Substitutions in an antibody Fv directed at a winged helix-turn-helix protein

The target was a winged helix-turn-helix domain-containing protein from Gammaproteobacteria, possibly represented here by a single domain.

Target sequence: AGQGNPISLTRKEFLLLWLLASRAGEIVPRTAIASEVWGINFDSETNTVDVAIRRLRAKVDDPFEKKLIMTVRGMGYRLQAE

Starting Fv: VH: QVQLVESGGGLVKPGGSLRLSCVSSGFTINKHIMSWVRQAPGGGLEWVANIFAYVPVIYYVDSVKGRFTSSRDNTKNSLFLQLNSLRAEDTGIYYCTRDSKSSFNWGQGTLVTVSS VL: DVVLTQSPLSLPVILGQPASISCRSSQSLLRPFRPEELNWFQQRPGQSPRRLIYKVSNRDSGVPERFSGSGSGTDFTLEISRVEAEDVGIYYCMQSLEPLQTFGQGTKVEIK

Predicted structure:
């Protein structure tokens, strides 16, 4: 049967997923995510990025067996290709 | 060979509904970003929806939110677009597309005409 | 929100001569951490579009070398070095940097 219920994302969650998907398989640094999604260059408080990733994972990873969004410690985040 | 074949278009009155299908072959539909793109009678092209790989995340153009619903059926290797509450400005040729690293594929399109 | 404006909208060309199409973006497509996502599509009469160029200057598979893309920021160009009869059709630029992707309004290329 077709996929039933699409996942509802906020605008920022969608932009974050789009950024990761457009660079699937690549590590996207926290600073790149902050710049691309929020337009901010602050070196402090990258918690915004980590919170957004956690909220995105709650919607696209945690409910499913196959996990797509990977943390690469000390480097950033990656959407798993294949 | 990669193929995308759209169907389900037709003539419908404003407020009506249609269900479009995109049957795919030569690749696994779940592994790629798929999209619906429409072309107005004057030639203008507009992205309607993006359907993400692996997850049921779909992003719609604002003008169709709440009226159009897309879905993916991996067992049929097919993409669907349910068009509800159709308006004259929805008239056009509807294509499905596949974005992959090495190529970008379009189907032949299916015509949707919304007219009194 | 990204608006692409093509110029000219109608381009009569002479076989064997060069042709050039411009695409201007309402905002810069430069990003510090990824390539510019400006693409070019061709739609021959009666056919679906096909991609010619991705990421400003990369030719898609099977696209003749006479097609080239260039530019940066807000200004991009598609060039055909020697126009052939099969090049008749409508050419669109498209950005895939931000969802939803947006197209230019198209440039109709016709043989004089």
């Amino acid at each position: 049967a077709g996929q039933g219920n699409p996942i509802s994302l906020t605008r920022k969650e969608f932009l974050l997923l789009w950024l990761l998907a457009s660079r699937a398989g690549e590590i996207v640094p926290r600073t790149a995510i902050a710049s691309e999604v929020w337009g901010i260059n602050f070196d402090s408080e990258t918690n915004t990025v980590d919170v957004a990733i956690r909220r995105l994972r709650a919607k696209v990873d945690d409910p499913f067996e196959k996990k797509l969004i990977m943390t690469v410690r000390g480097m950033g985040y990656r959407l798993q290709a294949e | 060979q990669v193929q995308l074949v759209e169907s389900g278009g037709g003539l419908v009155k404003p407020g009506g509904s249609l269900r479009l299908s995109c049957v795919s072959s030569g690749f696994t539909i779940n592994k790629h970003i798929m999209s619906w793109v429409r072309q107005a009678p004057g030639g203008g092209l507009e992205w309607v929806a993006n359907i993400f790989a692996y997850v049921p995340v779909i992003y719609y153009v604002d003008s169709v939110k709440g009226r159009f619903t897309s879905s993916r059926d991996n067992t049929k290797n097919s993409l669907f677009l349910q068009l509800n509450s159709l308006r004259a400005e929805d008239t056009g040729i509807y294509y499905c597309t596949r974005d992959s690293k090495s190529s970008f594929n379009w189907g032949q399109g299916t015509l949707v005409t919304v007219s009194s | 929100d990204v608006v692409l404006t093509q110029s000219p909208l109608s381009l009569p060309v002479i076989l064997g001569q060069p042709a050039s199409i411009s695409c201007r973006s309402s905002q810069s497509l430069l990003r510090p951490f990824r390539p510019e996502e400006l693409n070019w599509f061709q739609q021959r009469p009666g056919q679906s579009p096909r991609r010619l160029i991705y990421k400003v200057s990369n030719r898609d598979s099977g696209v003749p070398e006479r097609f080239s893309g260039s530019g940066s920021g807000t200004d991009f160009t598609l060039e055909i070095s020697r126009v052939e009869a099969e090049d008749v059709g409508i050419y669109y630029c498209m950005q895939s940097l931000e969802p939803l992707q947006t197209f230019g309004q198209g440039t109709k290329v016709e043989i004089k």

The site centred on a helix bearing Phe14, Leu17, Trp18 and Ala21, flanked by Ile7, Leu9, Glu36, Leu68 and Glu82. Target residues carry no prefix, whereas H: and L: mark the binder's heavy and light chains, each numbered sequentially. All structures and effects reported here were computed by a prediction model, not measured. Each variant was built on, and compared with, the current lead, initially the starting Fv.

1. H:Tyr59Leu + L:Leu97Thr. H:Tyr59 had hydrogen-bonded to Arg11 and lain against Phe14, while the L:Leu97 backbone bonded to Trp18. The pair was predicted to be harmless but was not adopted. H:Leu59 still met Phe14, and L:Thr97 only grazed Trp18, suggesting that neither hydrogen bond was essential.

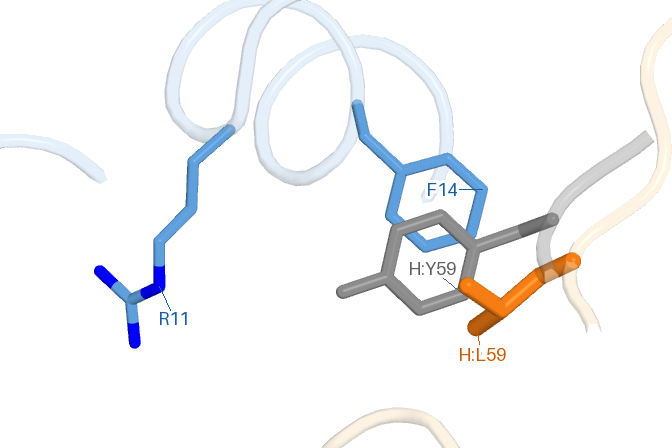
H:Tyr59Leu beside Arg11 and Phe14, with the old side chain gray, the new one orange and target residues blue. Only one of the repeated predictions is pictured each time, with dashes for its possible hydrogen bonds; the text follows the consensus of the predictions, so the two can differ.

2. H:Tyr54Phe + L:Arg34Gly + L:Gln101Asp. The original residues had contacted Leu68, Leu19 with Glu36, and Trp18, respectively. Predicted affinity decreased, and the variant was dropped. No reliable complex was obtained. Removing a positive charge near Glu36 or placing a carboxylate beside Trp18 could have been costly, but the causes could not be separated.

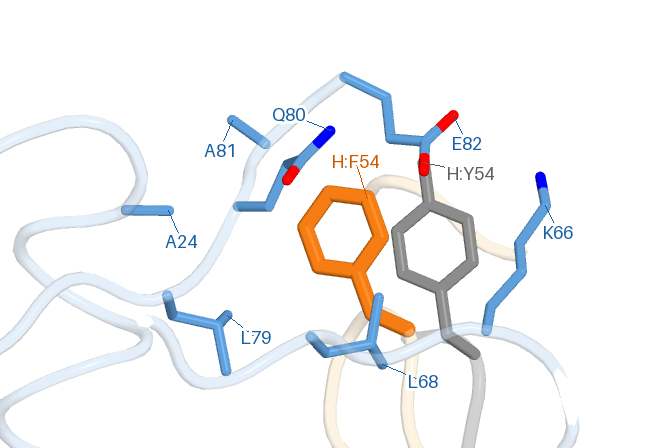
H:Tyr54Phe with Lys66, Leu68 and Leu79 to Glu82.

3. H:Tyr54Leu + H:Ile58Gly. In CDR-H2, H:Tyr54 had rested on Leu68, and H:Ile58 had brushed Pro6. The ranking was essentially unchanged, so the current lead stayed. H:Leu54 kept the Leu68 contact, H:Gly58 made no lasting contact, and H:Val55 shifted from Leu68 to Val60. Leu68 apparently did not require an aromatic partner.

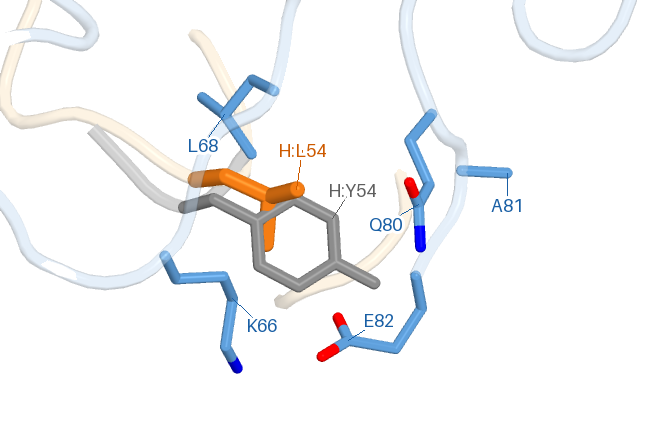
H:Tyr54Leu with Lys66, Leu68 and Gln80 to Glu82.

4. H:Lys31Tyr + H:Tyr54Lys. H:Lys31 had formed a salt bridge with Glu82, near the contact between H:Tyr54 and Leu68. Predicted affinity stayed level, and neither substitution was kept. H:Tyr31 did not engage the target consistently, but H:Lys54 lay along Leu68 and Glu82 and hydrogen-bonded to the Gln80 backbone. These contacts may have offset the lost bridge.

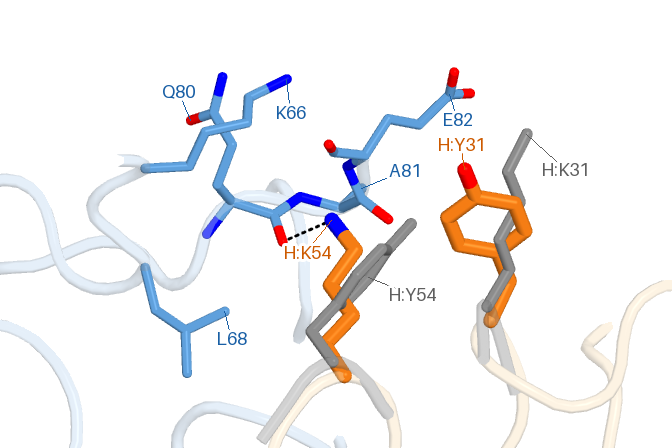
H:Lys31Tyr and H:Tyr54Lys with Lys66, Leu68 and Gln80 to Glu82.

5. H:Ile33Leu + H:Tyr54Met. H:Ile33 of CDR-H1 had touched Ala21, and H:Tyr54 had touched Leu68. Predicted affinity increased, making this variant the current lead. H:Leu33 now leaned on Trp18, while H:Met54 spanned Lys66 and Leu68, and H:Val55 left Leu68. Leucine, which branches farther from the backbone than isoleucine, may have reached the indole ring more easily, although its contribution was not isolated.

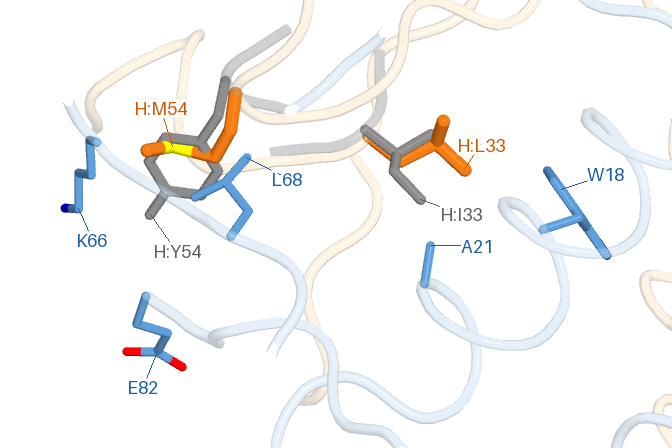
H:Ile33Leu and H:Tyr54Met with Trp18, Ala21, Lys66, Leu68 and Glu82.

6. H:Pro56Glu + H:Tyr59Trp + L:Pro99Ile. H:Pro56 had paired its backbone with Ile7 and contacted Ile7 and Phe64. H:Tyr59 and the L:Pro99 backbone had bonded to Arg11, both residues met Phe14, and L:Pro99 also reached Leu15 and Trp18. The variant ranked better and became the current lead. H:Glu56 only skimmed Pro6 and Ile7, and the Arg11 bonds disappeared, but H:Trp59 covered Phe14 and L:Ile99 lay against Phe14 and Trp18. Larger nonpolar groups around these rings plausibly outweighed the losses.

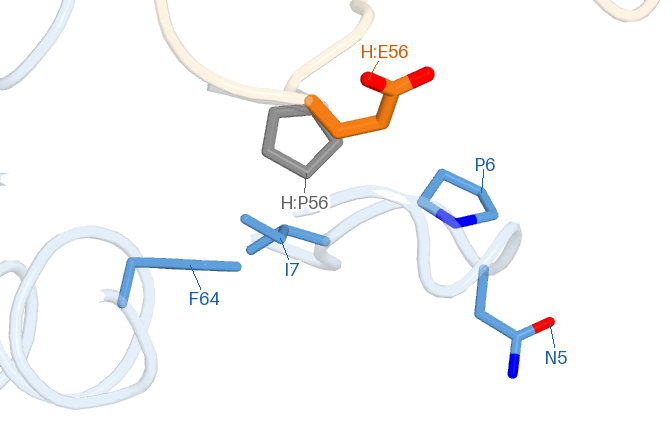
H:Pro56Glu with Asn5, Pro6, Ile7 and Phe64.

7. H:Asn50Leu + H:Met54Leu + L:Arg31Gln. H:Asn50 had lightly touched Trp18, H:Met54 had contacted Leu68 and Glu82, and L:Arg31 had formed a salt bridge with Glu36. Predicted affinity was far lower, and the variant was discarded. Its binding position was uncertain. Because H:Leu54 had been tolerated in variant 3, the lost arginine or the leucine at H:50 seemed the likelier cause.

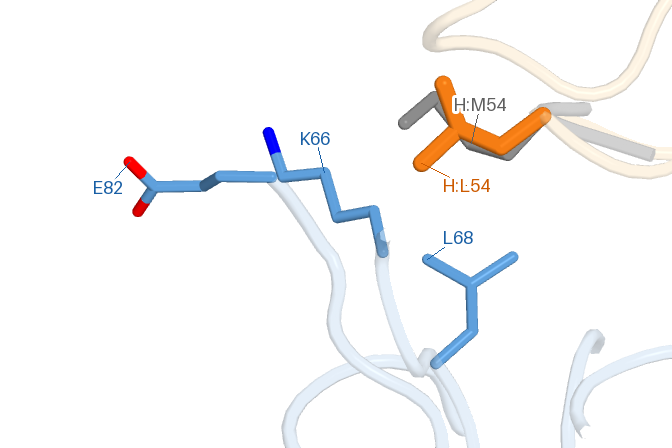
H:Met54Leu with Lys66, Leu68 and Glu82.

8. H:Met54Tyr + H:Asp99Ser. H:Met54 had rested against Leu68 and Glu82, whereas H:Asp99 in CDR-H3 had no persistent target contact. The pair was predicted to be helpful and was carried forward. The restored tyrosine met the same partners as methionine, and H:Ser99 remained off the target. The contacts did not explain the gain, which might have reflected a change in loop shape or charge.

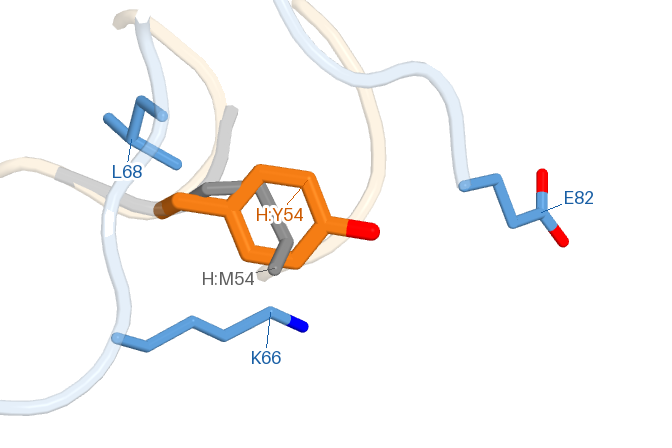
H:Met54Tyr with Lys66, Leu68 and Glu82.

9. L:Ser96Tyr + L:Ile99Leu. In CDR-L3, L:Ser96 had sat at the edge of Trp18, and L:Ile99 had contacted Phe14 and Trp18. The variant ranked much worse and was rejected. L:Tyr96 added little contact, L:Leu99 exchanged Trp18 for Leu15, and L:Arg34 lost its salt bridge to Glu36. The added bulk or altered branching may have displaced the light chain loops.

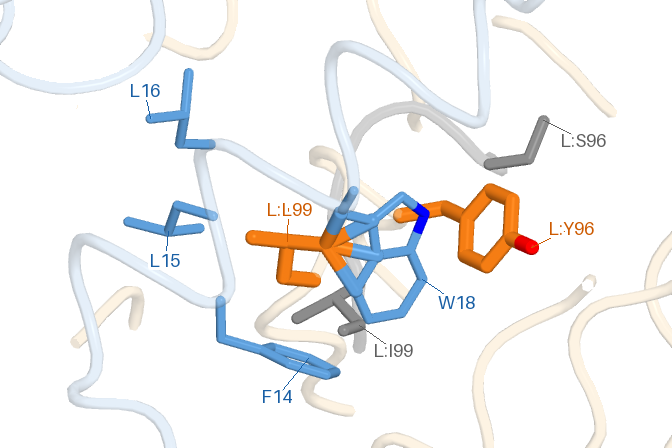
L:Ser96Tyr and L:Ile99Leu with Phe14, Leu15, Leu16 and Trp18.

10. H:Leu33Met + L:Phe33Leu. H:Leu33 had lain on Trp18, while L:Phe33 in CDR-L1 had contacted Thr31 and Ala32 and bonded to Arg23 through its backbone. Predicted affinity decreased sharply, leaving the current lead in place. H:Met33 still met Trp18, but L:Leu33 retained only Ala32. Either the more flexible methionine or a shifted CDR-L1 could have been responsible.

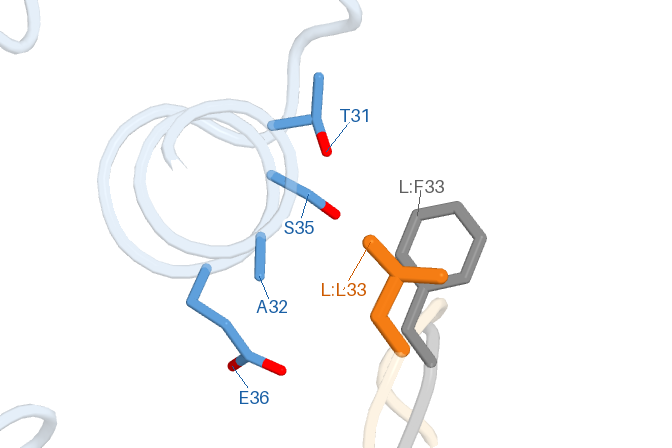
L:Phe33Leu with Thr31, Ala32, Ser35 and Glu36, the old binder being superposed on the new pose.

11. H:Phe52Trp + H:Ile58Leu. H:Phe52 had nestled among Phe14, Leu17, Trp18 and Ala21, and H:Ile58 had made slight contact with Phe14. The pair was predicted to be very harmful and was not retained. H:Trp52 lost Ala21, while H:Leu58 met Pro6 and H:Val55 gained Phe64. The larger ring probably fitted the helix face poorly, although the leucine could not be excluded as a cause.

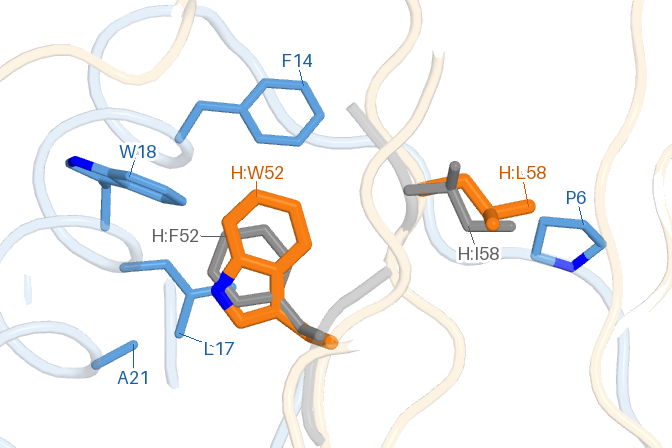
H:Phe52Trp and H:Ile58Leu with Pro6, Phe14, Leu17, Trp18 and Ala21.

12. L:Phe33Gln + L:Arg34Lys. L:Phe33 had engaged Arg23, Thr31 and Ala32, while L:Arg34 had hydrogen-bonded to Ser22, lain against Arg23 and formed a salt bridge with Glu36. Predicted affinity was much lower, and the variant was set aside. L:Gln33 made only glancing contacts, and L:Lys34 touched Glu36 without bridging it, although H:Lys101 gained a salt bridge to Glu26. Lysine preserved the charge but perhaps could not reproduce the bonding of arginine's broad guanidinium group.

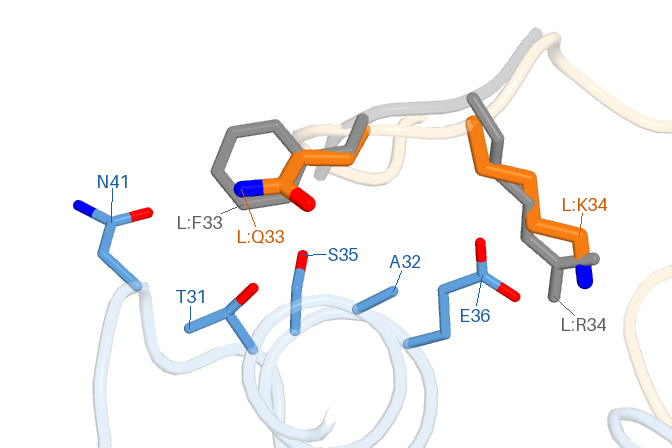
L:Phe33Gln and L:Arg34Lys with Thr31, Ala32, Ser35, Glu36 and Asn41, the old binder being superposed on the new pose.

13. H:Glu56Arg + L:Arg31Asn. H:Glu56 had shared a backbone hydrogen bond with Ile7, and L:Arg31 had contacted Glu36. This variant ranked far worse and was abandoned. The model could not place it reliably. As in variant 7, a neutral amide had replaced L:Arg31, suggesting that Glu36 favored a cationic partner, though the charge reversal at H:56 might also have contributed.

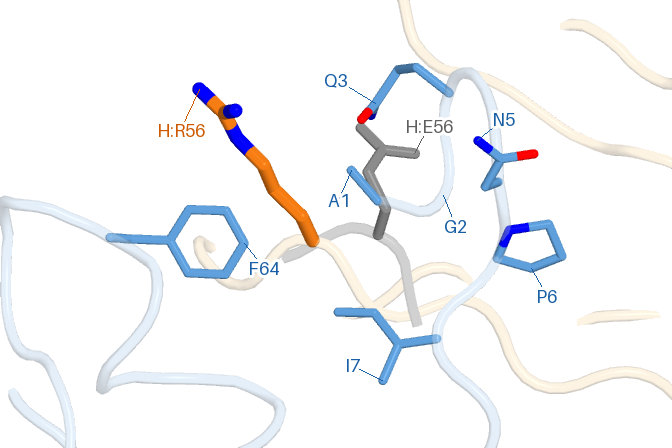
H:Glu56Arg with Gln3, Asn5, Pro6, Ile7 and Phe64.

14. H:Phe52Ile + H:Glu56Pro + L:Gln101Gly. H:Phe52 had covered the helix face from Phe14 to Ala21, H:Glu56 had bonded to the Ile7 backbone, and L:Gln101 had rested on Trp18. A large decrease in predicted affinity followed, and the current lead remained. H:Ile52 missed Ala21, H:Pro56 touched Ile7 without the hydrogen bond, and L:Gly101 left Trp18, which also lost its bond to L:Leu97. Since earlier leads had carried H:Pro56, poorer coverage of the helix seemed the likelier cause.

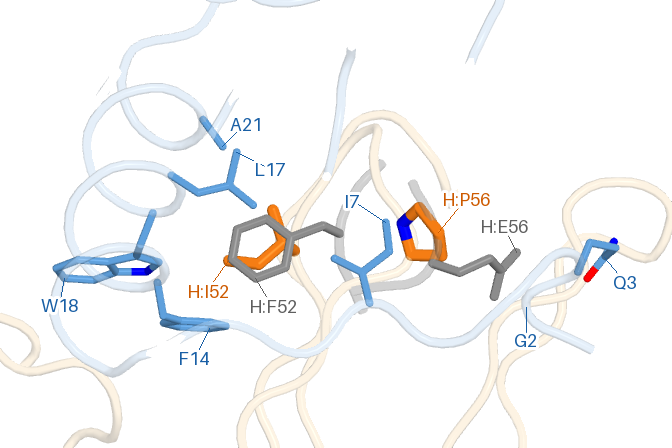
H:Phe52Ile and H:Glu56Pro with Ile7, Phe14, Leu17, Trp18 and Ala21.

15. H:Ser100Ala + L:Phe33Gly. H:Ser100 had made no regular target contact, whereas L:Phe33 had bonded to Arg23 through its backbone and touched Thr31 and Ala32. Predicted affinity was higher, and both substitutions were kept. H:Ala100 stayed off the target, L:Gly33 merely brushed Arg23, and the L:Ser96 backbone gained a hydrogen bond to Trp18. The contacts explained little of the gain. Glycine may have allowed a loop shape unavailable to leucine or glutamine, or the alanine may have acted indirectly.

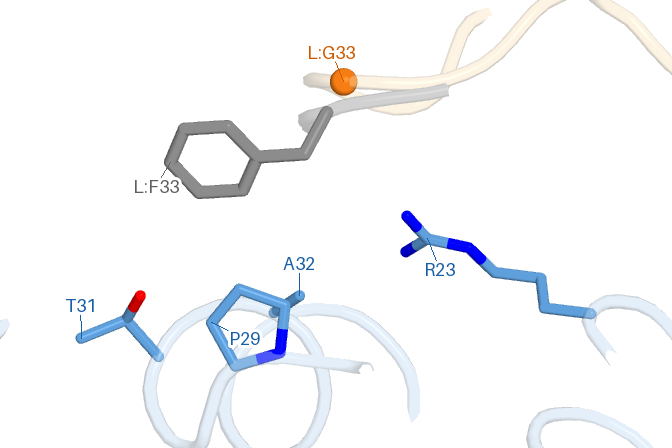
L:Phe33Gly with Arg23, Pro29, Thr31 and Ala32.

Variant 15 was the best design overall, ranking far better than the starting Fv and giving a confidently predicted interface. It carried H:Ile33Leu + H:Pro56Glu + H:Tyr59Trp + H:Asp99Ser + H:Ser100Ala + L:Phe33Gly + L:Pro99Ile.

Final Fv: VH: QVQLVESGGGLVKPGGSLRLSCVSSGFTINKHLMSWVRQAPGGGLEWVANIFAYVEVIWYVDSVKGRFTSSRDNTKNSLFLQLNSLRAEDTGIYYCTRSAKSSFNWGQGTLVTVSS VL: DVVLTQSPLSLPVILGQPASISCRSSQSLLRPGRPEELNWFQQRPGQSPRRLIYKVSNRDSGVPERFSGSGSGTDFTLEISRVEAEDVGIYYCMQSLEILQTFGQGTKVEIK

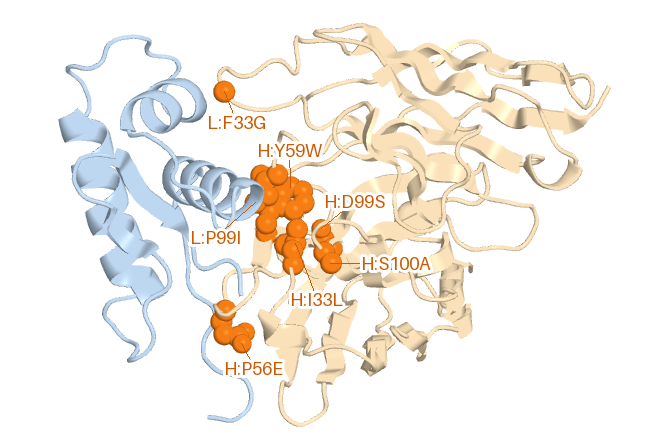
The final complex, with the target pale blue, the binder pale orange and side chains that differ from the start as orange spheres.

Although no substitution was tested alone, the predictions favored close nonpolar coverage of the helix bearing Phe14 and Trp18. Phenylalanine at H:52 occupied the centre and reached Ala21, supported by leucine at H:33, tryptophan at H:59 and isoleucine at L:99. H:Asn50, L:Gln101 and backbone hydrogen bonds from L:Ser96 and L:Leu97 completed the surround of Trp18. Alongside, H:Val55 met Val60 and Leu68, H:Val57 covered Ile7, Leu9, Phe14 and Leu17, and H:Glu56 paired with the Ile7 backbone.

At the edges, the predictions favored arginines at L:31 and L:34 facing Glu36. H:Lys31 bridged to Glu82 but appeared replaceable, and H:54 accepted aromatic, aliphatic or lysine side chains against Leu68. Small, uncharged residues at H:99, H:100 and L:33 accompanied predicted gains despite making little or no contact. The changes to avoid, on this evidence, were enlarging or shrinking H:Phe52, replacing either CDR-L1 arginine, and disturbing the residues around Trp18, where even conservative exchanges appeared in variants with much lower predicted affinity.